Designing a nanobody against profilin-2

The target is isoform IIb of profilin-2: MAGWQSYVDNLMCDGCCQEAAIVGYCDAKYVWAATAGGVFQSITPIEIDMIVGKDREGFFTNGLTLGAKKCSVIRDSLYVDGDCTMDIRTKSQGGEPTYNVAVGRAGRALVIVMGKEGVHGGTLNKKAYELALYLRRSDV

The starting nanobody, numbered sequentially along its chain, is: EVQLVESGGGLVQPGRSLTLSCAASGFDIYLFEAGWYRQAPGKQRELVAAILLSMIRYADSVKGRFTISRDNAKNSIYLQMNSLRPEDTALYYCAASHGARGLDYWGQGTQVTVSS

Computed backbone of the complex, before any changes:
Amino acid sequence: MAGWQSYVDNLMCDGCCQEAAIVGYCDAKYVWAATAGGVFQSITPIEIDMIVGKDREGFFTNGLTLGAKKCSVIRDSLYVDGDCTMDIRTKSQGGEPTYNVAVGRAGRALVIVMGKEGVHGGTLNKKAYELALYLRRSDV
Amino acid sequence: EVQLVESGGGLVQPGRSLTLSCAASGFDIYLFEAGWYRQAPGKQRELVAAILLSMIRYADSVKGRFTISRDNAKNSIYLQMNSLRPEDTALYYCAASHGARGLDYWGQGTQVTVSS
Repeated sequence: MAGWQSYVDNLMCDGCCQEAAIVGYCDAKYVWAATAGGVFQSITPIEIDMIVGKDREGFFTNGLTLGAKKCSVIRDSLYVDGDCTMDIRTKSQGGEPTYNVAVGRAGRALVIVMGKEGVHGGTLNKKAYELALYLRRSDV
Repeated sequence: EVQLVESGGGLVQPGRSLTLSCAASGFDIYLFEAGWYRQAPGKQRELVAAILLSMIRYADSVKGRFTISRDNAKNSIYLQMNSLRPEDTALYYCAASHGARGLDYWGQGTQVTVSS
């Protein structure tokens, strides 16, 4: 667990993200590391199951949550070989900005990033994709 | 055998530049988070700069003055230190870590002394 924080720090270091997390989705189904003080540190096993579950349709209608933050799913390629990413956007509550979120799937873990206001979803997708690919090549 | 070998340390005057090199053997440095740490007498070891994939981090105290780079063909990382100050005096270590595998490799360190 402690070694996973370095990956979160690396995702955060260019200033594009307001928070990032590494989240297990197999036997160790919980947050391995996350930016302190954000919502990702509170992601639950039920929320993880919604992300990785076999039903790839319901979340387009019903949304999903990340640490109880309500989100819309924009694009799902989580199980598409050569991609393994998902694009998500937070829902506004009380007039706050929406933020783009990207998920990258490695073999046992998810890379999740939330951008600051105005950060393009494609930028976040690339970050999640590249680290997830790296972790998959490291047997994670 | 895993090895990290630093070189390039020395005595330099304030305001001058120095380049540290670290050659890795026994593993592919590109697959690790590789970086430079330093420890001054009486102080804790601190991160100076690190590189993982295309992601680069710097300590605030060195931003704009130091540049880390990696040469995959030479299996090496470098630290270009410009505008050196007396407070940069420290033993500089090359390190490589793989968080997913719980691996940490460290060099022996190279001394940098900045003084008149």

All structures and binding effects described here come from computational predictions of the interface, not from measurements.

The first candidate mutates the nanobody's Glu33 to Arg, Leu52 to Asn and Gly99 to Leu. In the starting design, Glu33 hydrogen-bonds to target Ser6 and Asn10, Leu52 lies against target Tyr7, Asn10 and Tyr134, and the Gly99 backbone bonds to Tyr7. The mutations are predicted to weaken binding greatly. No reliable complex emerges to show why, and the starting design remains the parent, the best design so far.

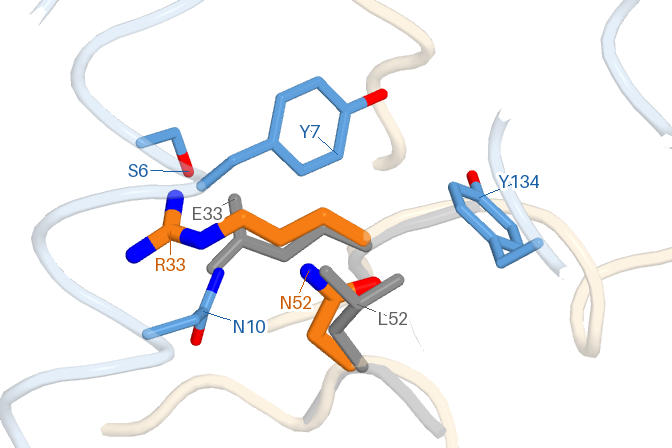
Leu52 to Asn and Glu33 to Arg are overlaid on the parent's pose, with old side chains gray, new ones orange, and target Ser6, Tyr7, Asn10 and Tyr134 blue. The close-ups each come from a single predicted structure, whose polar contacts are dashed; only those that persist from model to model count as bonds in the text.

The second candidate changes Arg57 to Asn, Gly99 to Thr and Ala100 to Val. Arg57 contacts target Asp9, Asn10 and Cys13, the other two bond through their backbones to target Tyr7, and Ala100 also meets target Trp4. Predicted binding weakens. The binding geometry is uncertain, though branched side chains may crowd this part of CDR3.

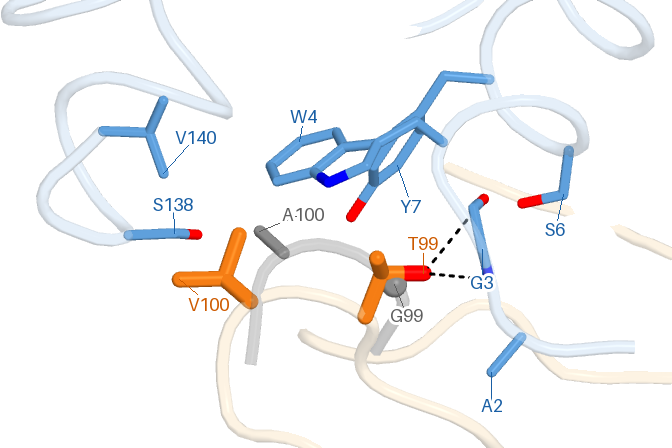
Ala100 to Val and Gly99 to Thr are shown near target Trp4 and Tyr7.

Next comes Ser97 to Ala, at a CDR3 position with no stable target contact. This is predicted to strengthen binding. Ala97 rests against target Met1, and the nanobody's Arg57 gains a hydrogen bond to target Ser6. Removing the hydroxyl probably gives the nonpolar methionine a more suitable neighbor. This candidate becomes the parent.

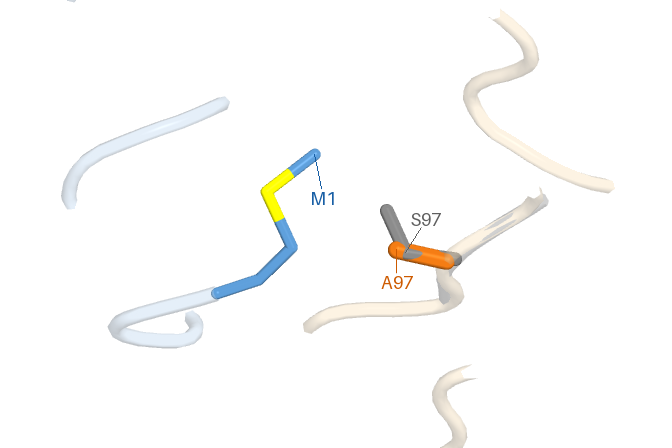
Ser97 to Ala is shown beside target Met1.

The fourth candidate combines Tyr30 to Asp, Met55 to Phe and Asp104 to Glu. Tyr30 has no lasting contact, Met55 in CDR2 touches target Asn10 and Leu11, and Asp104 grazes target Met1. Binding is predicted to strengthen, and all three mutations are kept. Phe55 additionally reaches target Leu131, Asp30 stays free, Glu104 brushes target Met1 and Ala2, and Arg57 loses its new bond. An aromatic ring spanning two leucines is a plausible cause, although it is not tested alone.

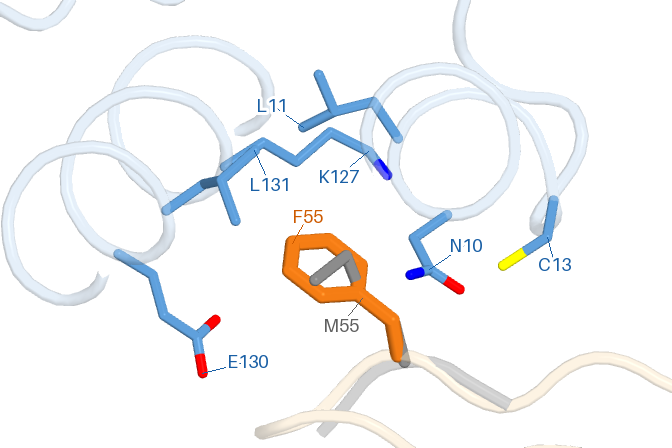
Met55 to Phe is shown among target Asn10, Leu11 and Leu131.

The fifth candidate changes Leu52 to Thr, Ser54 to Asn and Ala100 to Ile. Leu52 contacts target Tyr7, Asn10 and Tyr134, Ser54 hydrogen-bonds to target Glu130, and Ala100 sits against target Trp4 and Tyr7. Modelled binding weakens sharply, so the parent stands. The nanobody cannot be placed with confidence, perhaps because threonine underfills one site while isoleucine overfills another.

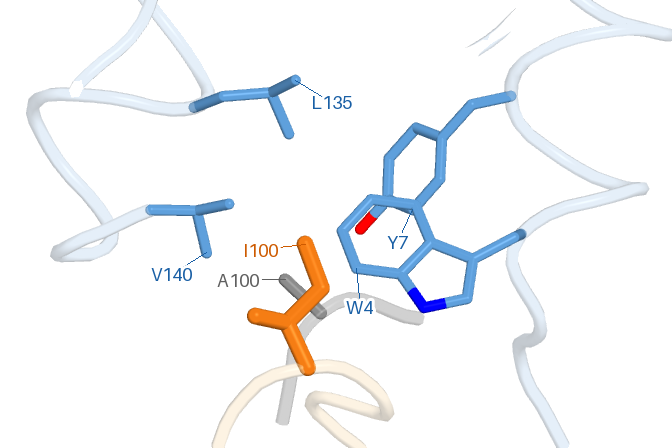
Ala100 to Ile is shown near target Trp4, Tyr7, Leu135 and Val140.

Another candidate carries Leu52 to Phe, Phe55 to Ser and Gly99 to Phe. Leu52 and Gly99 both contact target Tyr7, while Phe55 covers target Leu11 and Leu131. The set is predicted to weaken binding greatly. Both new rings find contacts, but Ser55 leaves the leucines and the nanobody's Glu33 loses its hydrogen bonds. Added bulk apparently cannot repay those losses.

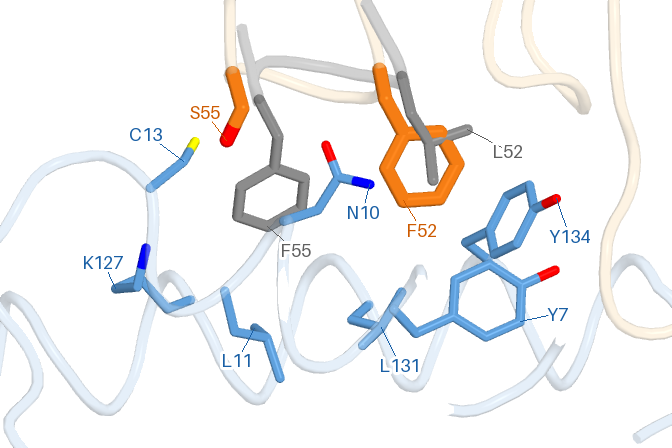
Leu52 to Phe and Phe55 to Ser are shown with target Tyr7, Leu11, Leu131 and Tyr134.

Within CDR3, the seventh candidate changes His98 to Leu, Arg101 to Thr and Glu104 to Thr. His98 hydrogen-bonds to target Tyr134 and Ser138, Arg101 forms a salt bridge with target Asp139, and Glu104 skims the target's N-terminus. Much weaker binding is predicted. Leu98 makes only glancing contacts and neither threonine holds the target, so the lost polar interactions are the likely cost.

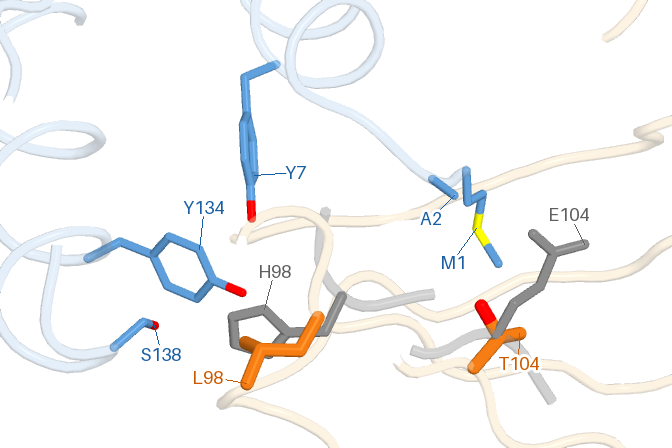
His98 to Leu and Glu104 to Thr are shown with target Met1, Ala2, Tyr134 and Ser138.

In CDR2, the eighth candidate changes Leu52 to Pro, Ser54 to Arg and Arg57 to Tyr. Their respective target partners include Tyr7, Glu130 and Asp9. Predicted binding weakens severely, and no dependable complex is found. Proline restricts the backbone and might distort the loop, but its effect cannot be separated from the others.

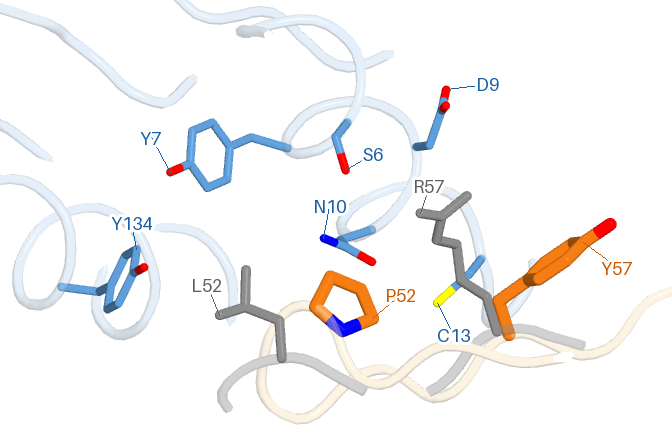
Arg57 to Tyr and Leu52 to Pro are overlaid on the parent's pose near target Tyr7, Asp9, Asn10 and Tyr134.

The ninth candidate has Phe55 to Met, Arg57 to Lys and His98 to Asn. Phe55 spans the two target leucines, Arg57 meets target Asp9, Asn10 and Cys13, and His98 bonds to target Tyr134 and Ser138. Binding is predicted to weaken greatly. The hydrogen bonds survive, but Met55 misses target Leu131 and Lys57 misses Asp9, suggesting that side-chain shape matters even when hydrogen bonding is preserved.

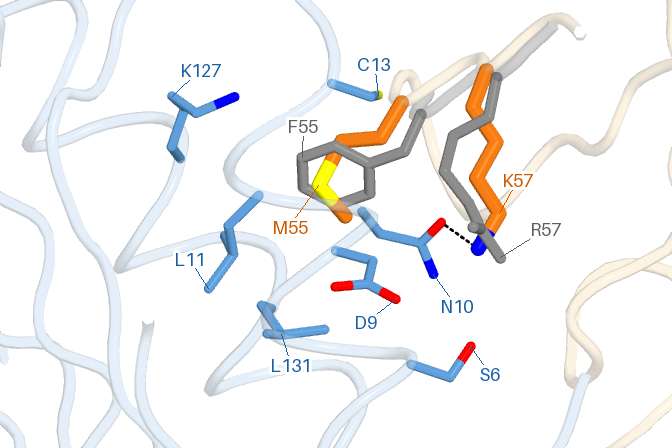
Phe55 to Met and Arg57 to Lys are shown with target Asp9, Asn10, Leu11 and Leu131.

The tenth candidate introduces Phe32 to Tyr, Leu52 to Met and Leu103 to Trp. Phe32 grazes target Tyr134, Leu52 lies against that same ring, and Leu103 has no regular partner. The prediction is for far weaker binding. Met52 keeps the leucine's partners, Trp103 brushes target Ala2, and the Tyr32 backbone bonds to Tyr134 while the nanobody's His98 stops doing so. These modest changes do not explain so large a loss.

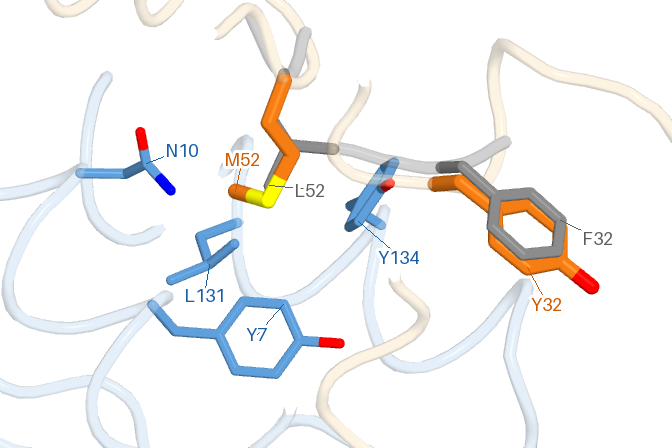
Leu52 to Met and Phe32 to Tyr are shown near target Tyr7, Asn10, Leu131 and Tyr134.

Next are Leu52 to His, Gly99 to His and Arg101 to Ser. Leu52 and Gly99 engage target Tyr7, and Arg101 pairs with target Asp139. Together they are predicted to weaken binding sharply. No trustworthy placement results, although serine cannot form a salt bridge and polar rings may fit poorly around Tyr7.

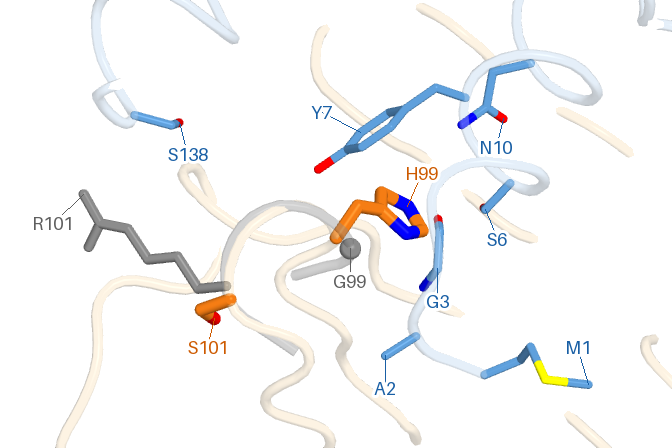
Gly99 to His and Arg101 to Ser are overlaid on the parent's pose near target Gly3, Ser6, Tyr7 and Ser138.

The twelfth candidate changes Glu33 to Leu, Leu53 to Val and Gly99 to Ala. Glu33 in CDR1 hydrogen-bonds to target Ser6 and Asn10, Leu53 touches target Glu130, Leu131 and Tyr134, and Gly99 bonds to target Tyr7. Predicted binding strengthens, making this the new parent. Leu33 settles against target Met1, Ser6 and Tyr7, Val53 retains only Tyr134, and Ala99 keeps the backbone bond while fitting against target Gly3, Trp4 and Tyr7. The nanobody's Arg57 and His98 lose hydrogen bonds, while its Ala50 and Phe55 gain backbone bonds to Asn10. Nonpolar packing near the target's N-terminus seems to outweigh the losses, though no single mutation can be credited.

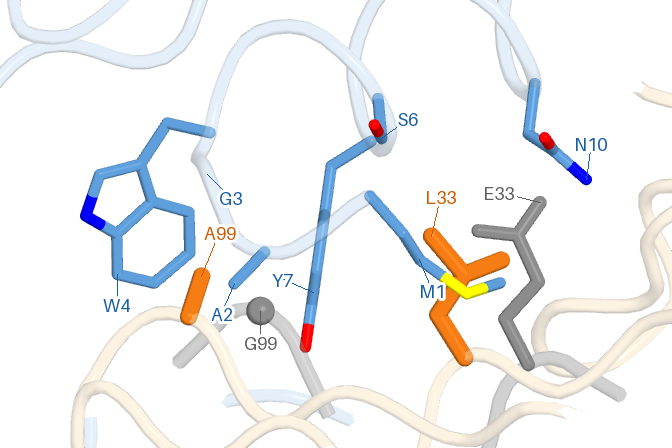
Glu33 to Leu and Gly99 to Ala are shown with target Met1, Gly3, Trp4, Ser6 and Tyr7.

The following candidate has Ala34 to Asp, Arg57 to Ser and Ala97 to Val. Ala34 grazes target Met1, Arg57 now forms a salt bridge with target Asp9, and Ala97 touches target Met1 and Ala2. Binding is predicted to weaken greatly. The nanobody shifts: Val97 meets target Gly3 and Ser6 instead, Asp34 finds no partner, and Ser57 loses Asp9. Added charge and bulk near Met1 may compound the missing salt bridge.

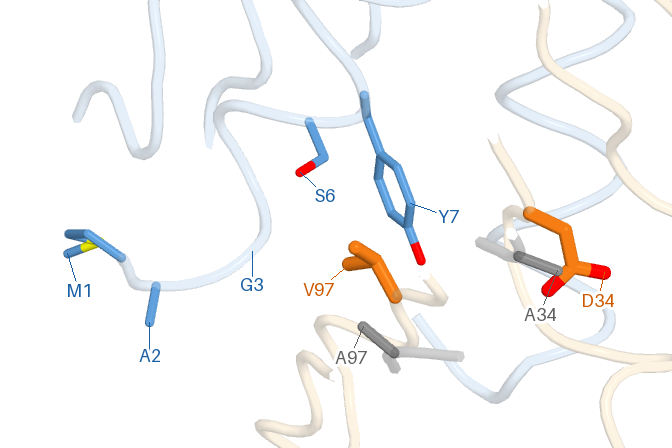
Ala97 to Val and Ala34 to Asp are shown near target Met1, Ala2, Gly3 and Ser6.

The fourteenth candidate changes only Arg101 to Gly, at the position paired with target Asp139. This is predicted to weaken binding. Gly101 makes no stable contact, and the nanobody's Glu104 loses a hydrogen bond to the backbone of target Ala2. The single mutation shows that arginine is preferred to glycine here, probably for its salt bridge, though glycine may also loosen the loop.

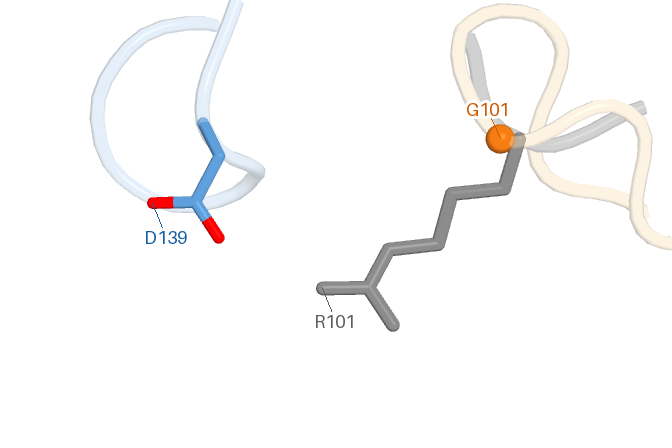
Arg101 to Gly is shown beside target Asp139.

Another candidate combines Phe32 to Ser, Ser54 to Met and Phe55 to Tyr. The Phe32 backbone bonds to target Tyr134, Ser54 bonds to target Glu130, and Phe55 nestles among target Asn10, Leu11, Lys127 and Leu131. Modelled binding becomes much weaker, with no convincing complex. Methionine lacks serine's hydroxyl, and tyrosine may bring one into a largely nonpolar site; either could contribute.

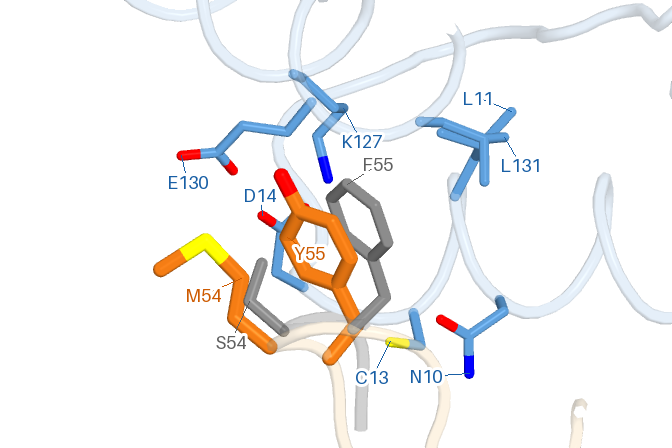
Phe55 to Tyr and Ser54 to Met are shown with target Leu11, Lys127, Glu130 and Leu131.

The sixteenth candidate changes Ala50 to Asp, Ser54 to Arg and Glu104 to Phe. The parent residues hydrogen-bond to target Asn10, Glu130 and Ala2, respectively. Binding is predicted to weaken. Asp50 bonds to Asn10, and Arg54 forms a salt bridge with Glu130 but approaches the target's positive Lys126. Phe104 leaves Ala2, and the nanobody's Ala95 and Ala97 release target Met1. Repulsion and a looser hold on the N-terminus probably outweigh the new charge pair.

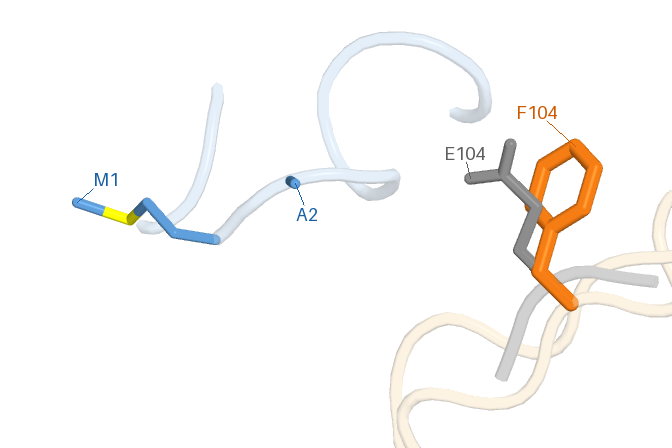
Glu104 to Phe is shown near target Met1 and Ala2.

The seventeenth candidate carries Phe55 to Asn, Ala99 to Gly and Glu104 to Asp. Phe55 covers target Leu11 and Leu131, Ala99 touches target Gly3, Trp4 and Tyr7, and Glu104 holds target Ala2. Predicted binding weakens greatly. The complex is too uncertain to interpret, but each replacement is smaller and may fall short of its partners.

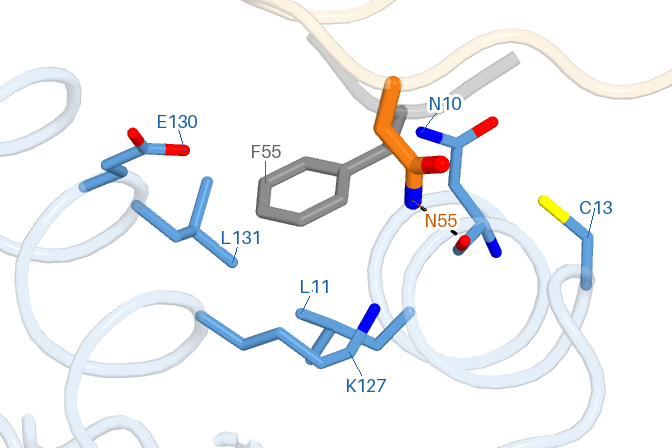
Phe55 to Asn is shown among target Asn10, Leu11, Lys127 and Leu131.

The best design is therefore the twelfth candidate, which carries Tyr30 to Asp, Glu33 to Leu, Leu53 to Val, Met55 to Phe, Ser97 to Ala, Gly99 to Ala and Asp104 to Glu. Its interface is modelled with confidence, and it is predicted to bind far more strongly than the starting nanobody.

Its sequence is: EVQLVESGGGLVQPGRSLTLSCAASGFDIDLFLAGWYRQAPGKQRELVAAILVSFIRYADSVKGRFTISRDNAKNSIYLQMNSLRPEDTALYYCAAAHAARGLEYWGQGTQVTVSS

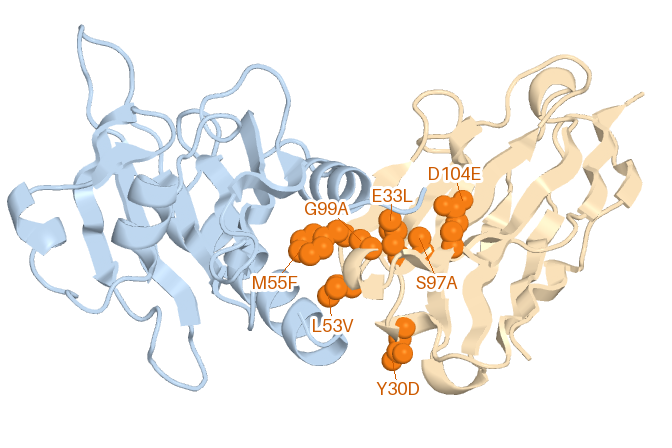
The final complex is shown with the target pale blue, the nanobody pale orange and the mutated side chains as orange spheres.

Against this target, the predictions favor close nonpolar packing over the N-terminus and two helices. On the nanobody, that means Leu33 and small alanines at 97, 99 and 100 around target Met1, Trp4 and Tyr7, Leu52 against target Tyr7 and Tyr134, and Phe55 across target Leu11 and Leu131. They also favor matched polar partners: Arg57 and Arg101 for target Asp9 and Asp139, Ser54 for target Glu130, and Glu104 for the backbone of target Ala2. Only positions 97 and 101 are tested alone, so the other preferences are less certain. With that caution, the predictions argue against replacing Leu52, putting polar groups at 55, removing either arginine, or enlarging 97, 99 or 100 beyond alanine.